Antibody Fv mutations against ribosomal protein bL21

A lone phenylalanine sits in a loop of this largely polar, acid-rich site on large ribosomal subunit protein bL21 from the FCB group. The structures here are computed, and every effect on binding is a prediction drawn from the modelled interface, with nothing measured.

Target: MYAIIKTGGTQFRVEQGMKLLVPHLAGEEGASHVFEDVLLVAKDDKVVVGHPFIEGIQVSAKIIEQSKGAKVVIFKRKRRKGYQRKTGHRQLQTWVQIEKIAKV

Starting Fv: VH: QVQLTESGPGLVAPSQSLSITCTVSGFSLSDSDIHWVRQPPGKGLEWLVVITPRGYTRYNSALKSRLSISKDNSKSQVFLKMNSLQTDDTAMYYCARDPVMDYWGQGTTLTVSS VL: DIELTQSPATLSVTPGDSVSLSCRASQSIDDDLHWYQQKSHESPRLLIKYSSLRQSGIPSRFSGSGSGTDFTLSINSVETEDFGMYFCQQSEVRDRTFGGGTKLEIK

Here is the predicted structure of the unmutated complex.
């Protein structure tokens, strides 16, 4: 059994017990989190597809760790000699463990 | 820190309606389910209803003709209404968060009596 | 509706004893069973979720096991703060239901 969820604008394939790195979610380590944007659930060769989301289905998870991802460097480079600028950002990310794919 | 706080009228006459409010802090109603659960004095727990982040609702089938739930995410409030109150609706009413009810409010007592 | 039957109704023990509390479902609920503690004049407190997953902040002396219809909450070396009511609750069927409870009391 697996589901496709959308969080932070990105889709993820999830199964019970899976550890997953997702875009930042608010919450303390150990806290529960609910993914309600469930696009698809597949079980025993049967597939239910949402329009865009399946109503009354949730994927519950536990927040394991809040982290920063790889540094993203944005370069602005002018073609004129001597002009170059850098900016750097780290995207906030969250480790979760999938606990259950279930009806509400 | 996560907190849920129930507020309600305390005493209501039979046949009237209940309105109670769950006010939350330390998390967003856009990220969590809210459940209502009641407990008659000296008795066990009865689940009433859940509302999801996007507003999907599921009611206890035995009570759904009398229950209504809504919320205002911007005010961090969830509202429970129950119609046609009887004396056996006397209970402590709790709101609780998320899929396995990991945080509970302190509850608000409702007494239904003439 | 799924009926949850808890046994025993009352369990009298001395601090330091190890105990097991039973919850039996009227039909299979997979691992969708959760355990709560409720002390006098307090709100319920989640102990164990999905049969065996201990909630953050719950002492390791609490553990859960079982799947299908038969579930157990175990308390290894009961402490004085553990006395109170224990409820099981299922979430497999949409109408969540609670067991009638087991009272853990000092002998």
């Amino acid at each position: 059994m697996y589901a496709i969820i959308k969080t932070g604008g990105t889709q993820f394939r999830v199964e019970q017990g899976m550890k997953l790195l997702v875009p930042h979610l608010a919450g303390e380590e150990g806290a529960s989190h609910v993914f309600e944007d469930v696009l698809l659930v597949a079980k025993d060769d049967k597939v239910v597809v949402g329009h865009p989301f399946i109503e009354g289905i949730q994927v519950s998870a536990k927040i394991i760790e809040q982290s920063k991802g790889a540094k993203v460097v944005i370069f602005k480079r002018k073609r004129r000699k001597g002009y170059q600028r850098k900016t750097g950002h780290r995207q906030l990310q969250t480790w979760v463990q999938i606990e259950k794919i279930a009806k509400v | 820190q996560v907190q849920l706080t129930e507020s309600g009228p305390g005493l209501v006459a039979p046949s009237q309606s209940l309105s109670i409010t769950c006010t939350v802090s330390g998390f967003s109603l856009s990220d969590s389910d809210i459940h209502w659960v009641r407990q008659p004095p000296g008795k066990g727990l009865e689940w009433l209803v859940v509302i999801t982040p996007r507003g999907y609702t599921r009611y206890n089938s035995a009570l759904k003709s009398r229950l209504s739930i809504s919320k205002d995410n911007s005010k961090s409030q969830v509202f429970l209404k129950m119609n046609s109150l009887q004396t056996d609706d006397t209970a402590m009413y709790y709101c609780a968060r998320d899929p396995v009810m990991d945080y509970w409010g302190q509850g608000t007592t409702l007494t239904v009596s003439s | 509706d799924i009926e949850l039957t808890q046994s025993p109704a009352t369990l009298s023990v001395t601090p330091g004893d190890s105990v097991s509390l039973s919850c039996r479902a009227s039909q299979s609920i997979d691992d969708d069973l959760h355990w709560y503690q409720q002390k006098s004049h307090e709100s319920p407190r989640l102990l164990i979720k999905y049969s065996s997953l201990r909630q953050s902040g719950i002492p390791s002396r609490f553990s859960g096991s079982g799947s299908g219809t038969d579930f157990t909450l175990s308390i290894n070396s009961v402490e004085t703060e553990d006395f109170g009511m224990y409820f099981c609750q299922q979430s497999e069927v949409r109408d969540r239901t609670f067991g009638g409870g087991t009272k853990l009391e000092i002998k």

Binder residues carry H: for the heavy chain or L: for the light chain, and target residues have no prefix. Numbering runs sequentially along each chain and follows no antibody scheme. Each trial mutates the parent sequence, the best design so far, and is compared with it.

Trial 1. With H:P53H/H:R54W in place, the binder is predicted to fall far short of the parent sequence. In the parent's CDR-H2, H:R54 forms a salt bridge with D37, hydrogen-bonds with E36 and lies against F53, while H:P53 only grazes E36 and Q58. The variant has no reliable pose. Tryptophan cannot supply the positive charge, a plausible cost, though the histidine may also contribute.

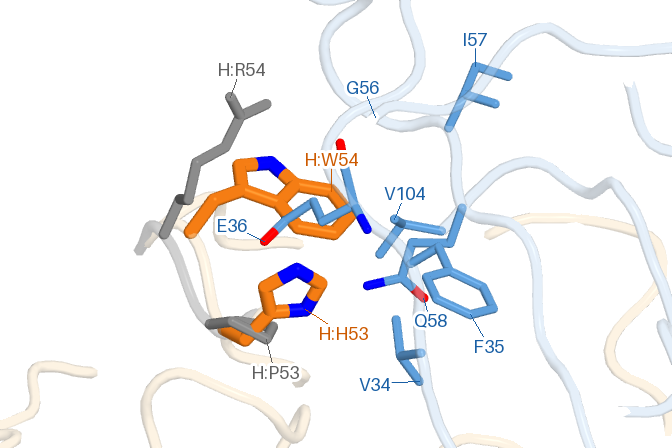
H:P53H/H:R54W is overlaid on the parent pose near E36, Q58 and V104, with old side chains gray, new ones orange and target residues blue. The close-ups each come from a single predicted structure, whose polar contacts are dashed; a bond that most other predictions lack is treated as absent in the text.

Trial 2. For H:R54N/L:R94Y, predicted binding suffers badly. Tyrosine removes a positive charge that sits near K103 in CDR-L3, which seems helpful on paper. Asparagine, however, is short and neutral and cannot reproduce the H:R54 salt bridge to D37. That loss may dominate, but the variant cannot be placed well enough to check.

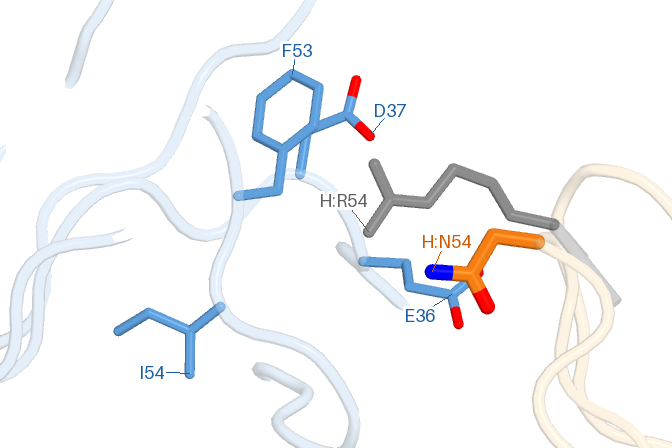
H:R54N is overlaid on the parent pose beside E36, D37 and F53.

Trial 3. The L:D32M/L:Y50K variant's predicted affinity for the target decreases sharply. Methionine rests against K100, where L:D32 has a salt bridge. L:Y50 hydrogen-bonds to S60 and covers E99 and K100, whereas lysine only brushes E99. The L:D31 salt bridge to K100 and the L:K49 packing against E99 also go. Making the surroundings of K100 more positive probably unsettles this whole patch.

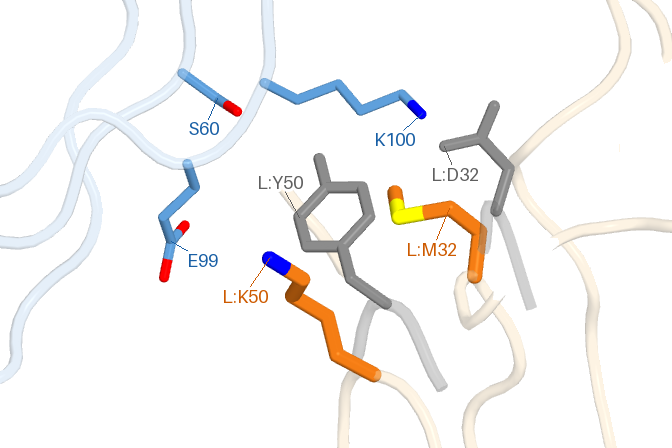
L:D32M/L:Y50K is shown with S60, E99 and K100.

Trial 4. In the presence of H:T52K/L:Y50F, modelled binding appears greatly diminished. H:T52 hydrogen-bonds to E36 and fits against V104. Lysine complements the glutamate's charge but may be too long for the space, and phenylalanine lacks the hydroxyl that L:Y50 offers S60. No trustworthy pose emerges, and this trial alone cannot separate the effects.

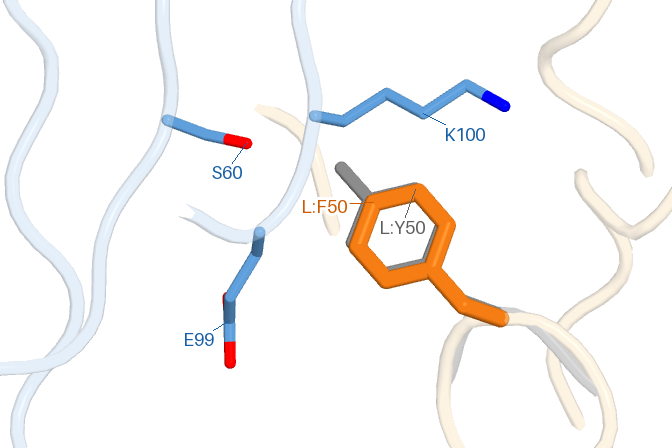
L:Y50F is overlaid on the parent pose beside S60, E99 and K100.

Trial 5. With H:R54K/H:Y56H in place, the binder is expected to underperform the parent sequence by a wide margin. Lysine keeps the charge facing D37 but lacks arginine's flat, hydrogen-bonding guanidinium group. Histidine offers a smaller, more polar ring where H:Y56 lies across E55, G56 and V104. The variant's placement is uncertain, so either seemingly conservative change could be responsible.

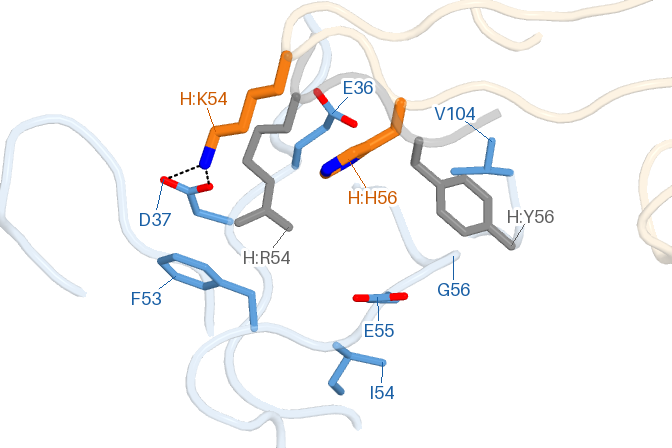
H:R54K/H:Y56H is shown with E36, D37, F53, E55 and V104.

Trial 6. For H:P53E/H:D102S, computed binding suffers heavily. Glutamate replaces a rigid proline and puts negative charge near E36, while serine shortens the CDR-H3 side chain that hydrogen-bonds to S32. Repulsion, altered loop shape and a lost hydrogen bond are all candidates, with no dependable pose to decide among them.

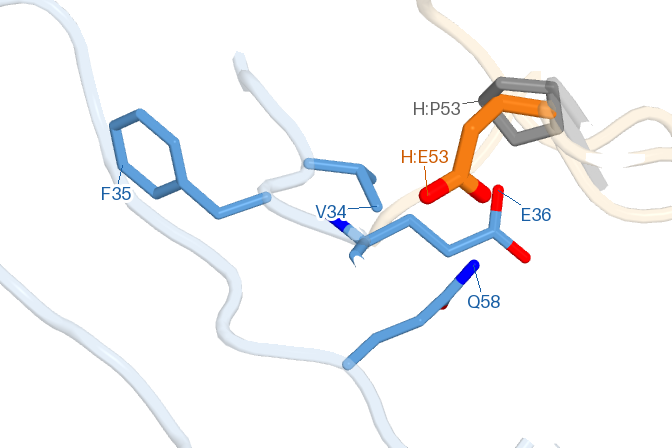
H:P53E is overlaid on the parent pose near V34, E36 and Q58.

Trial 7. The L:R94S/L:R96F variant's predicted affinity drops steeply. Serine removes the like charge near K103, but a phenylalanine side chain cannot replace the hydrogen bond from L:R96 to the V104 backbone. The latter looks the likelier cost, although the model finds no convincing arrangement for this complex.

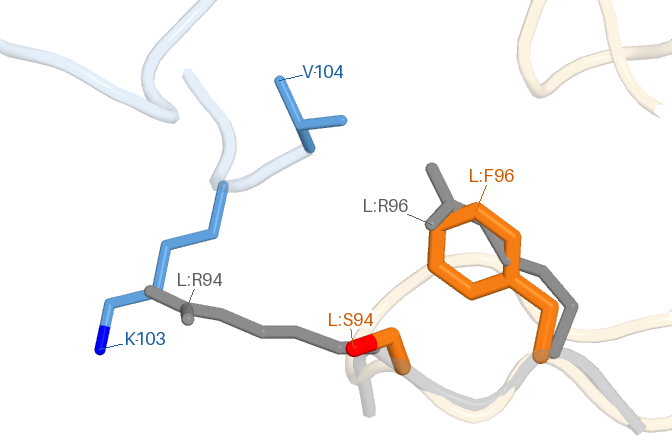
L:R94S/L:R96F is overlaid on the parent pose beside K103 and V104.

Trial 8. In the presence of H:R97F/L:R94F, predicted binding appears diminished. L:F94 trades an unfavorable charge pairing for packing against K103 and V104, and H:D98 settles against S32. H:F97 loses the arginine's faint contact with A31 and S32. These contacts do not explain the decline; H:R97 may help shape the base of CDR-H3.

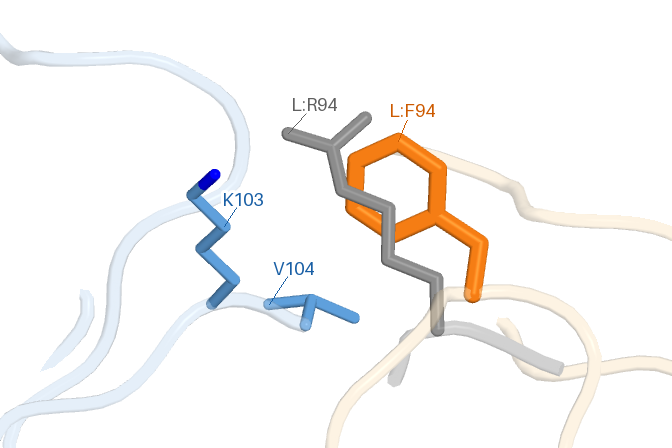
L:R94F is shown with K103 and V104.

Trial 9. With H:T52I/L:S56P in place, the binder is computed to do far worse than the parent sequence. Isoleucine still fits against E36 and V104 but loses threonine's hydrogen bond to E36. Proline, like L:S56, only skims G30. Elsewhere, H:P53 gains packing against E36 and L:R96 against V104, while L:K49 loses it against E99. The added packing probably cannot make up for the hydroxyl, though proline may also disturb CDR-L2.

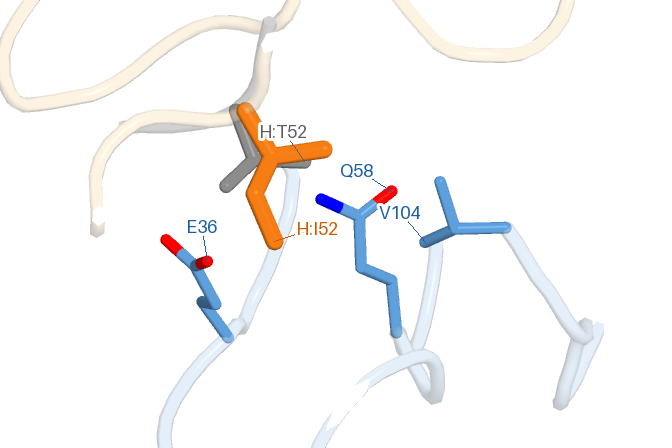
H:T52I is shown with E36, Q58 and V104.

Trial 10. For H:Y56F/H:D98L, predicted binding improves. Phenylalanine keeps the ring's contacts with E55, G56 and V104, and leucine, like aspartate, only grazes S32 and V34. Nearby, H:R58 gains a hydrogen bond to the V104 backbone, L:K49 gains one to S32, and L:L53 meets E99. The bonds from H:D102 to S32 and L:Y50 to S60 disappear. Removing a negative charge may suit this acidic surface. Both mutations enter the parent sequence.

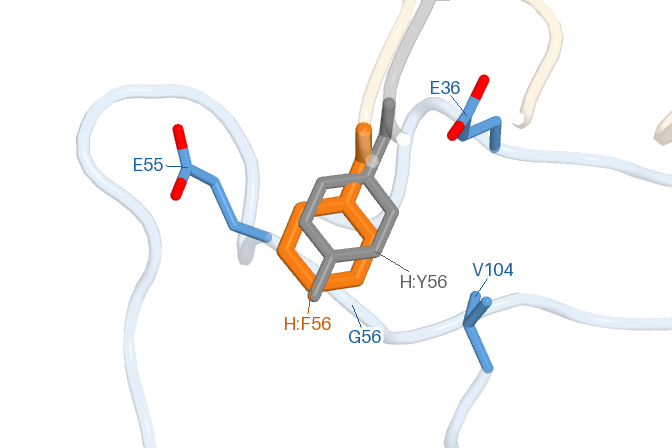
H:Y56F is shown with E36, E55, G56 and V104.

Trial 11. The H:L98N/L:D30T variant's predicted affinity is roughly maintained. Both positions stay marginal, with H:N98 near S32 and V34 and L:T30 near K100. The hydrogen bonds from H:D102 to S32 and L:Y50 to S60 return without a clear benefit, suggesting that neither is decisive. The parent sequence stays as it is.

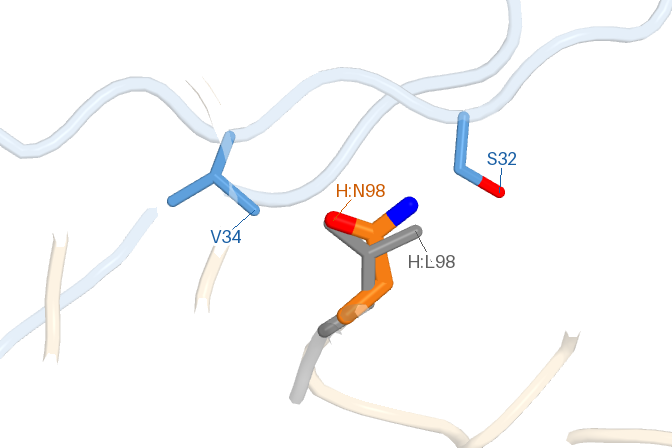
H:L98N is shown with S32 and V34.

Trial 12. In the presence of H:F56Y/H:L98Q, modelled binding appears enhanced. The restored tyrosine covers the same residues as phenylalanine. Glutamine turns leucine's glancing contact into packing against S32 and a hydrogen bond to its backbone, while L:K49 gives up its bond to S32. This variant becomes the parent sequence. It differs from the start only by H:D98Q, so the net gain so far belongs to that mutation, probably through its reach and neutral amide.

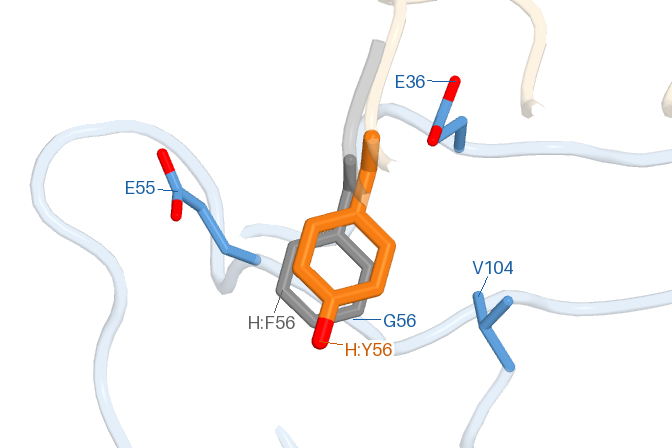
H:F56Y is shown with E36, E55, G56 and V104.

Trial 13. With H:P53G/H:P99N in place, the binder is predicted to underperform the parent sequence. The glycine backbone hydrogen-bonds to E36, asparagine exchanges proline's packing against V34 for a bond to the K103 backbone, and L:E92 gains a salt bridge to K103. However, H:Q98 leaves S32 for V34, and H:D33 comes close to the like charge of E36. Those shifts, or the flexibility from losing both prolines, may outweigh the new bonds.

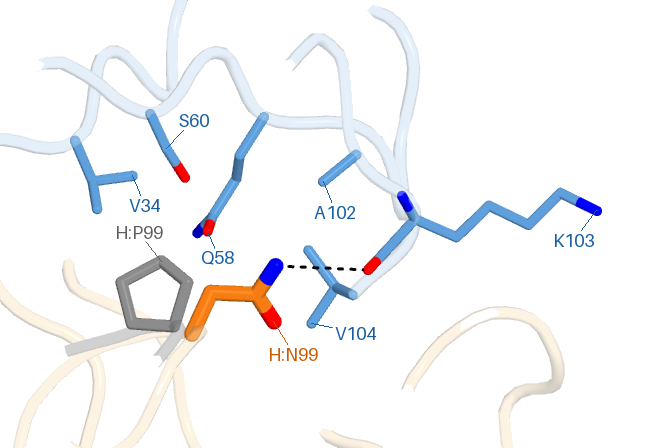
H:P99N is shown with V34, Q58, K103 and V104.

Trial 14. For L:L53N/L:R96I, computed binding suffers. In the current parent, L:L53 lightly touches E99, and L:R96 does the same with K103 and V104. Neither replacement keeps a consistent contact, and a salt bridge between L:D30 and K100 is lost too. These peripheral residues may help position the light chain.

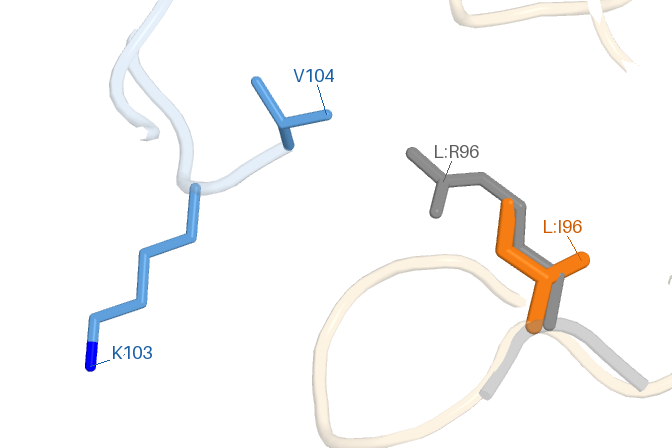
L:R96I is shown with K103 and V104.

Trial 15. The L:E92Y/L:R94S variant's predicted affinity increases. Neither original residue holds a steady target contact in this parent, and L:Y92 makes none either. L:S94 hydrogen-bonds to the V104 backbone, while the L:D30 salt bridge to K100 is lost. The serine offers the visible explanation, but an indirect contribution from tyrosine remains possible. Its presence here also points toward L:R96F as the liability in trial 7. Both mutations are carried forward.

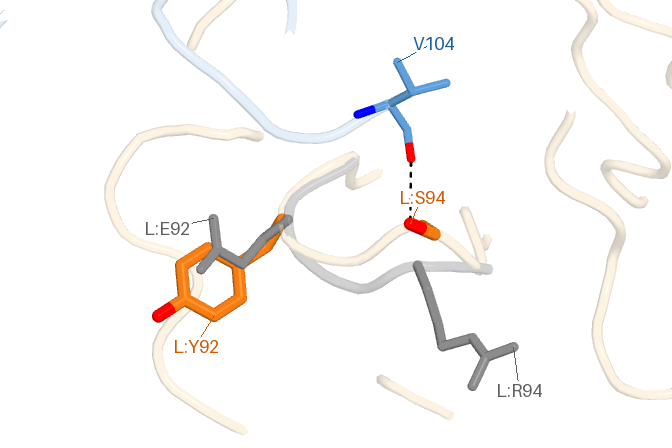
L:E92Y/L:R94S is shown with V104.

Trial 16. In the presence of H:P53Y/L:L53R, predicted binding appears severely diminished. H:P53 sits at the edge of V34, E36 and Q58, where a bulky tyrosine could crowd the interface or reshape CDR-H2. Arginine might in principle pair with E99, which L:L53 only brushes, but the variant yields no reliable pose in which to examine either idea.

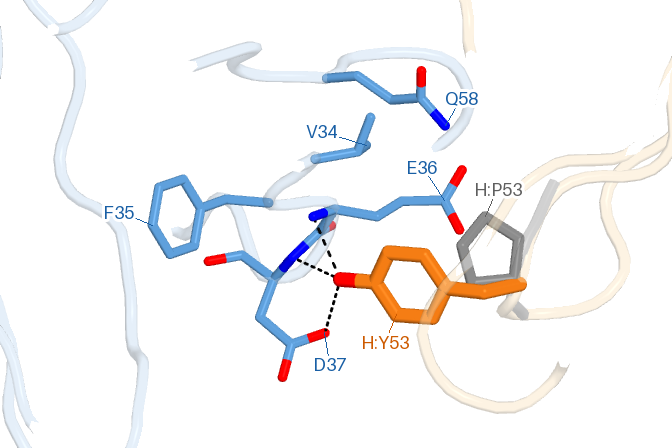
H:P53Y is shown with V34, E36, D37 and Q58.

Trial 17. With H:R58I/L:Y50F in place, the binder is predicted to roughly match the parent sequence. Isoleucine preserves the packing against V104, and phenylalanine preserves it against E99 and K100. The tyrosine hydroxyl seems dispensable here, which casts suspicion on H:T52K in trial 4, although the backgrounds differ. Neither mutation is kept.

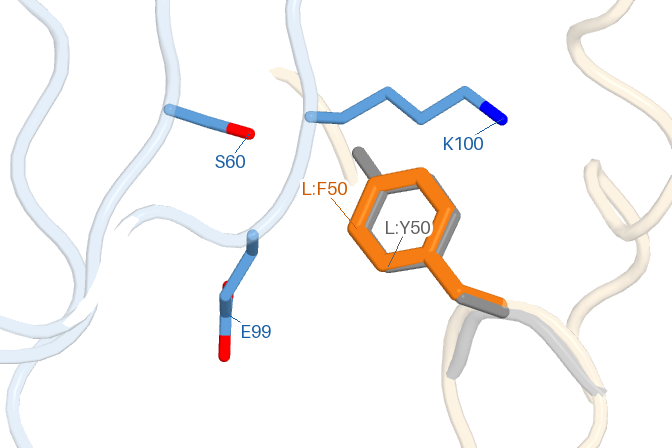
L:Y50F is shown with S60, E99 and K100.

The best design overall comes from trial 15 and carries H:D98Q/L:E92Y/L:R94S. It is predicted to bind far better than the start, and its interface is modelled with confidence.

Final Fv: VH: QVQLTESGPGLVAPSQSLSITCTVSGFSLSDSDIHWVRQPPGKGLEWLVVITPRGYTRYNSALKSRLSISKDNSKSQVFLKMNSLQTDDTAMYYCARQPVMDYWGQGTTLTVSS VL: DIELTQSPATLSVTPGDSVSLSCRASQSIDDDLHWYQQKSHESPRLLIKYSSLRQSGIPSRFSGSGSGTDFTLSINSVETEDFGMYFCQQSYVSDRTFGGGTKLEIK

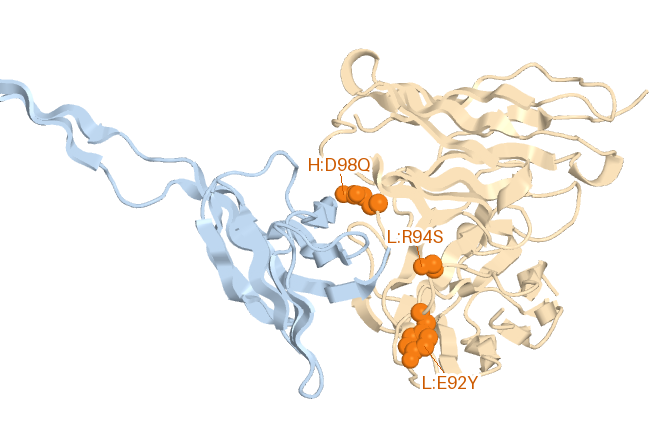
The final complex shows the target in pale blue and the binder in pale orange, with the H:D98Q/L:E92Y/L:R94S side chains as orange spheres.

The predictions favor a CDR-H2 matched to the acidic E36 and D37 patch. That means a small hydroxyl-bearing residue at H:T52, an arginine at H:R54 that pairs with D37 and rests against F53, and tyrosine or phenylalanine at H:Y56 over E55, G56 and V104. H:D33 adds a hydrogen bond to Q58, and H:P99 covers V34. On the light chain, they favor complementary charges, with L:D31 and L:D32 facing K100 and L:K49 facing E99, beside an aromatic ring at L:Y50.

The predicted gains accompany neutral polar side chains that reach the target backbone: H:Q98 at S32 and, with L:Y92 alongside, L:S94 at V104. Because mutations come in pairs, the cautions are less certain position by position. The predictions argue against replacing H:T52, H:R54, L:R96 or the prolines H:P53 and H:P99, and against making the surroundings of K100 more positive.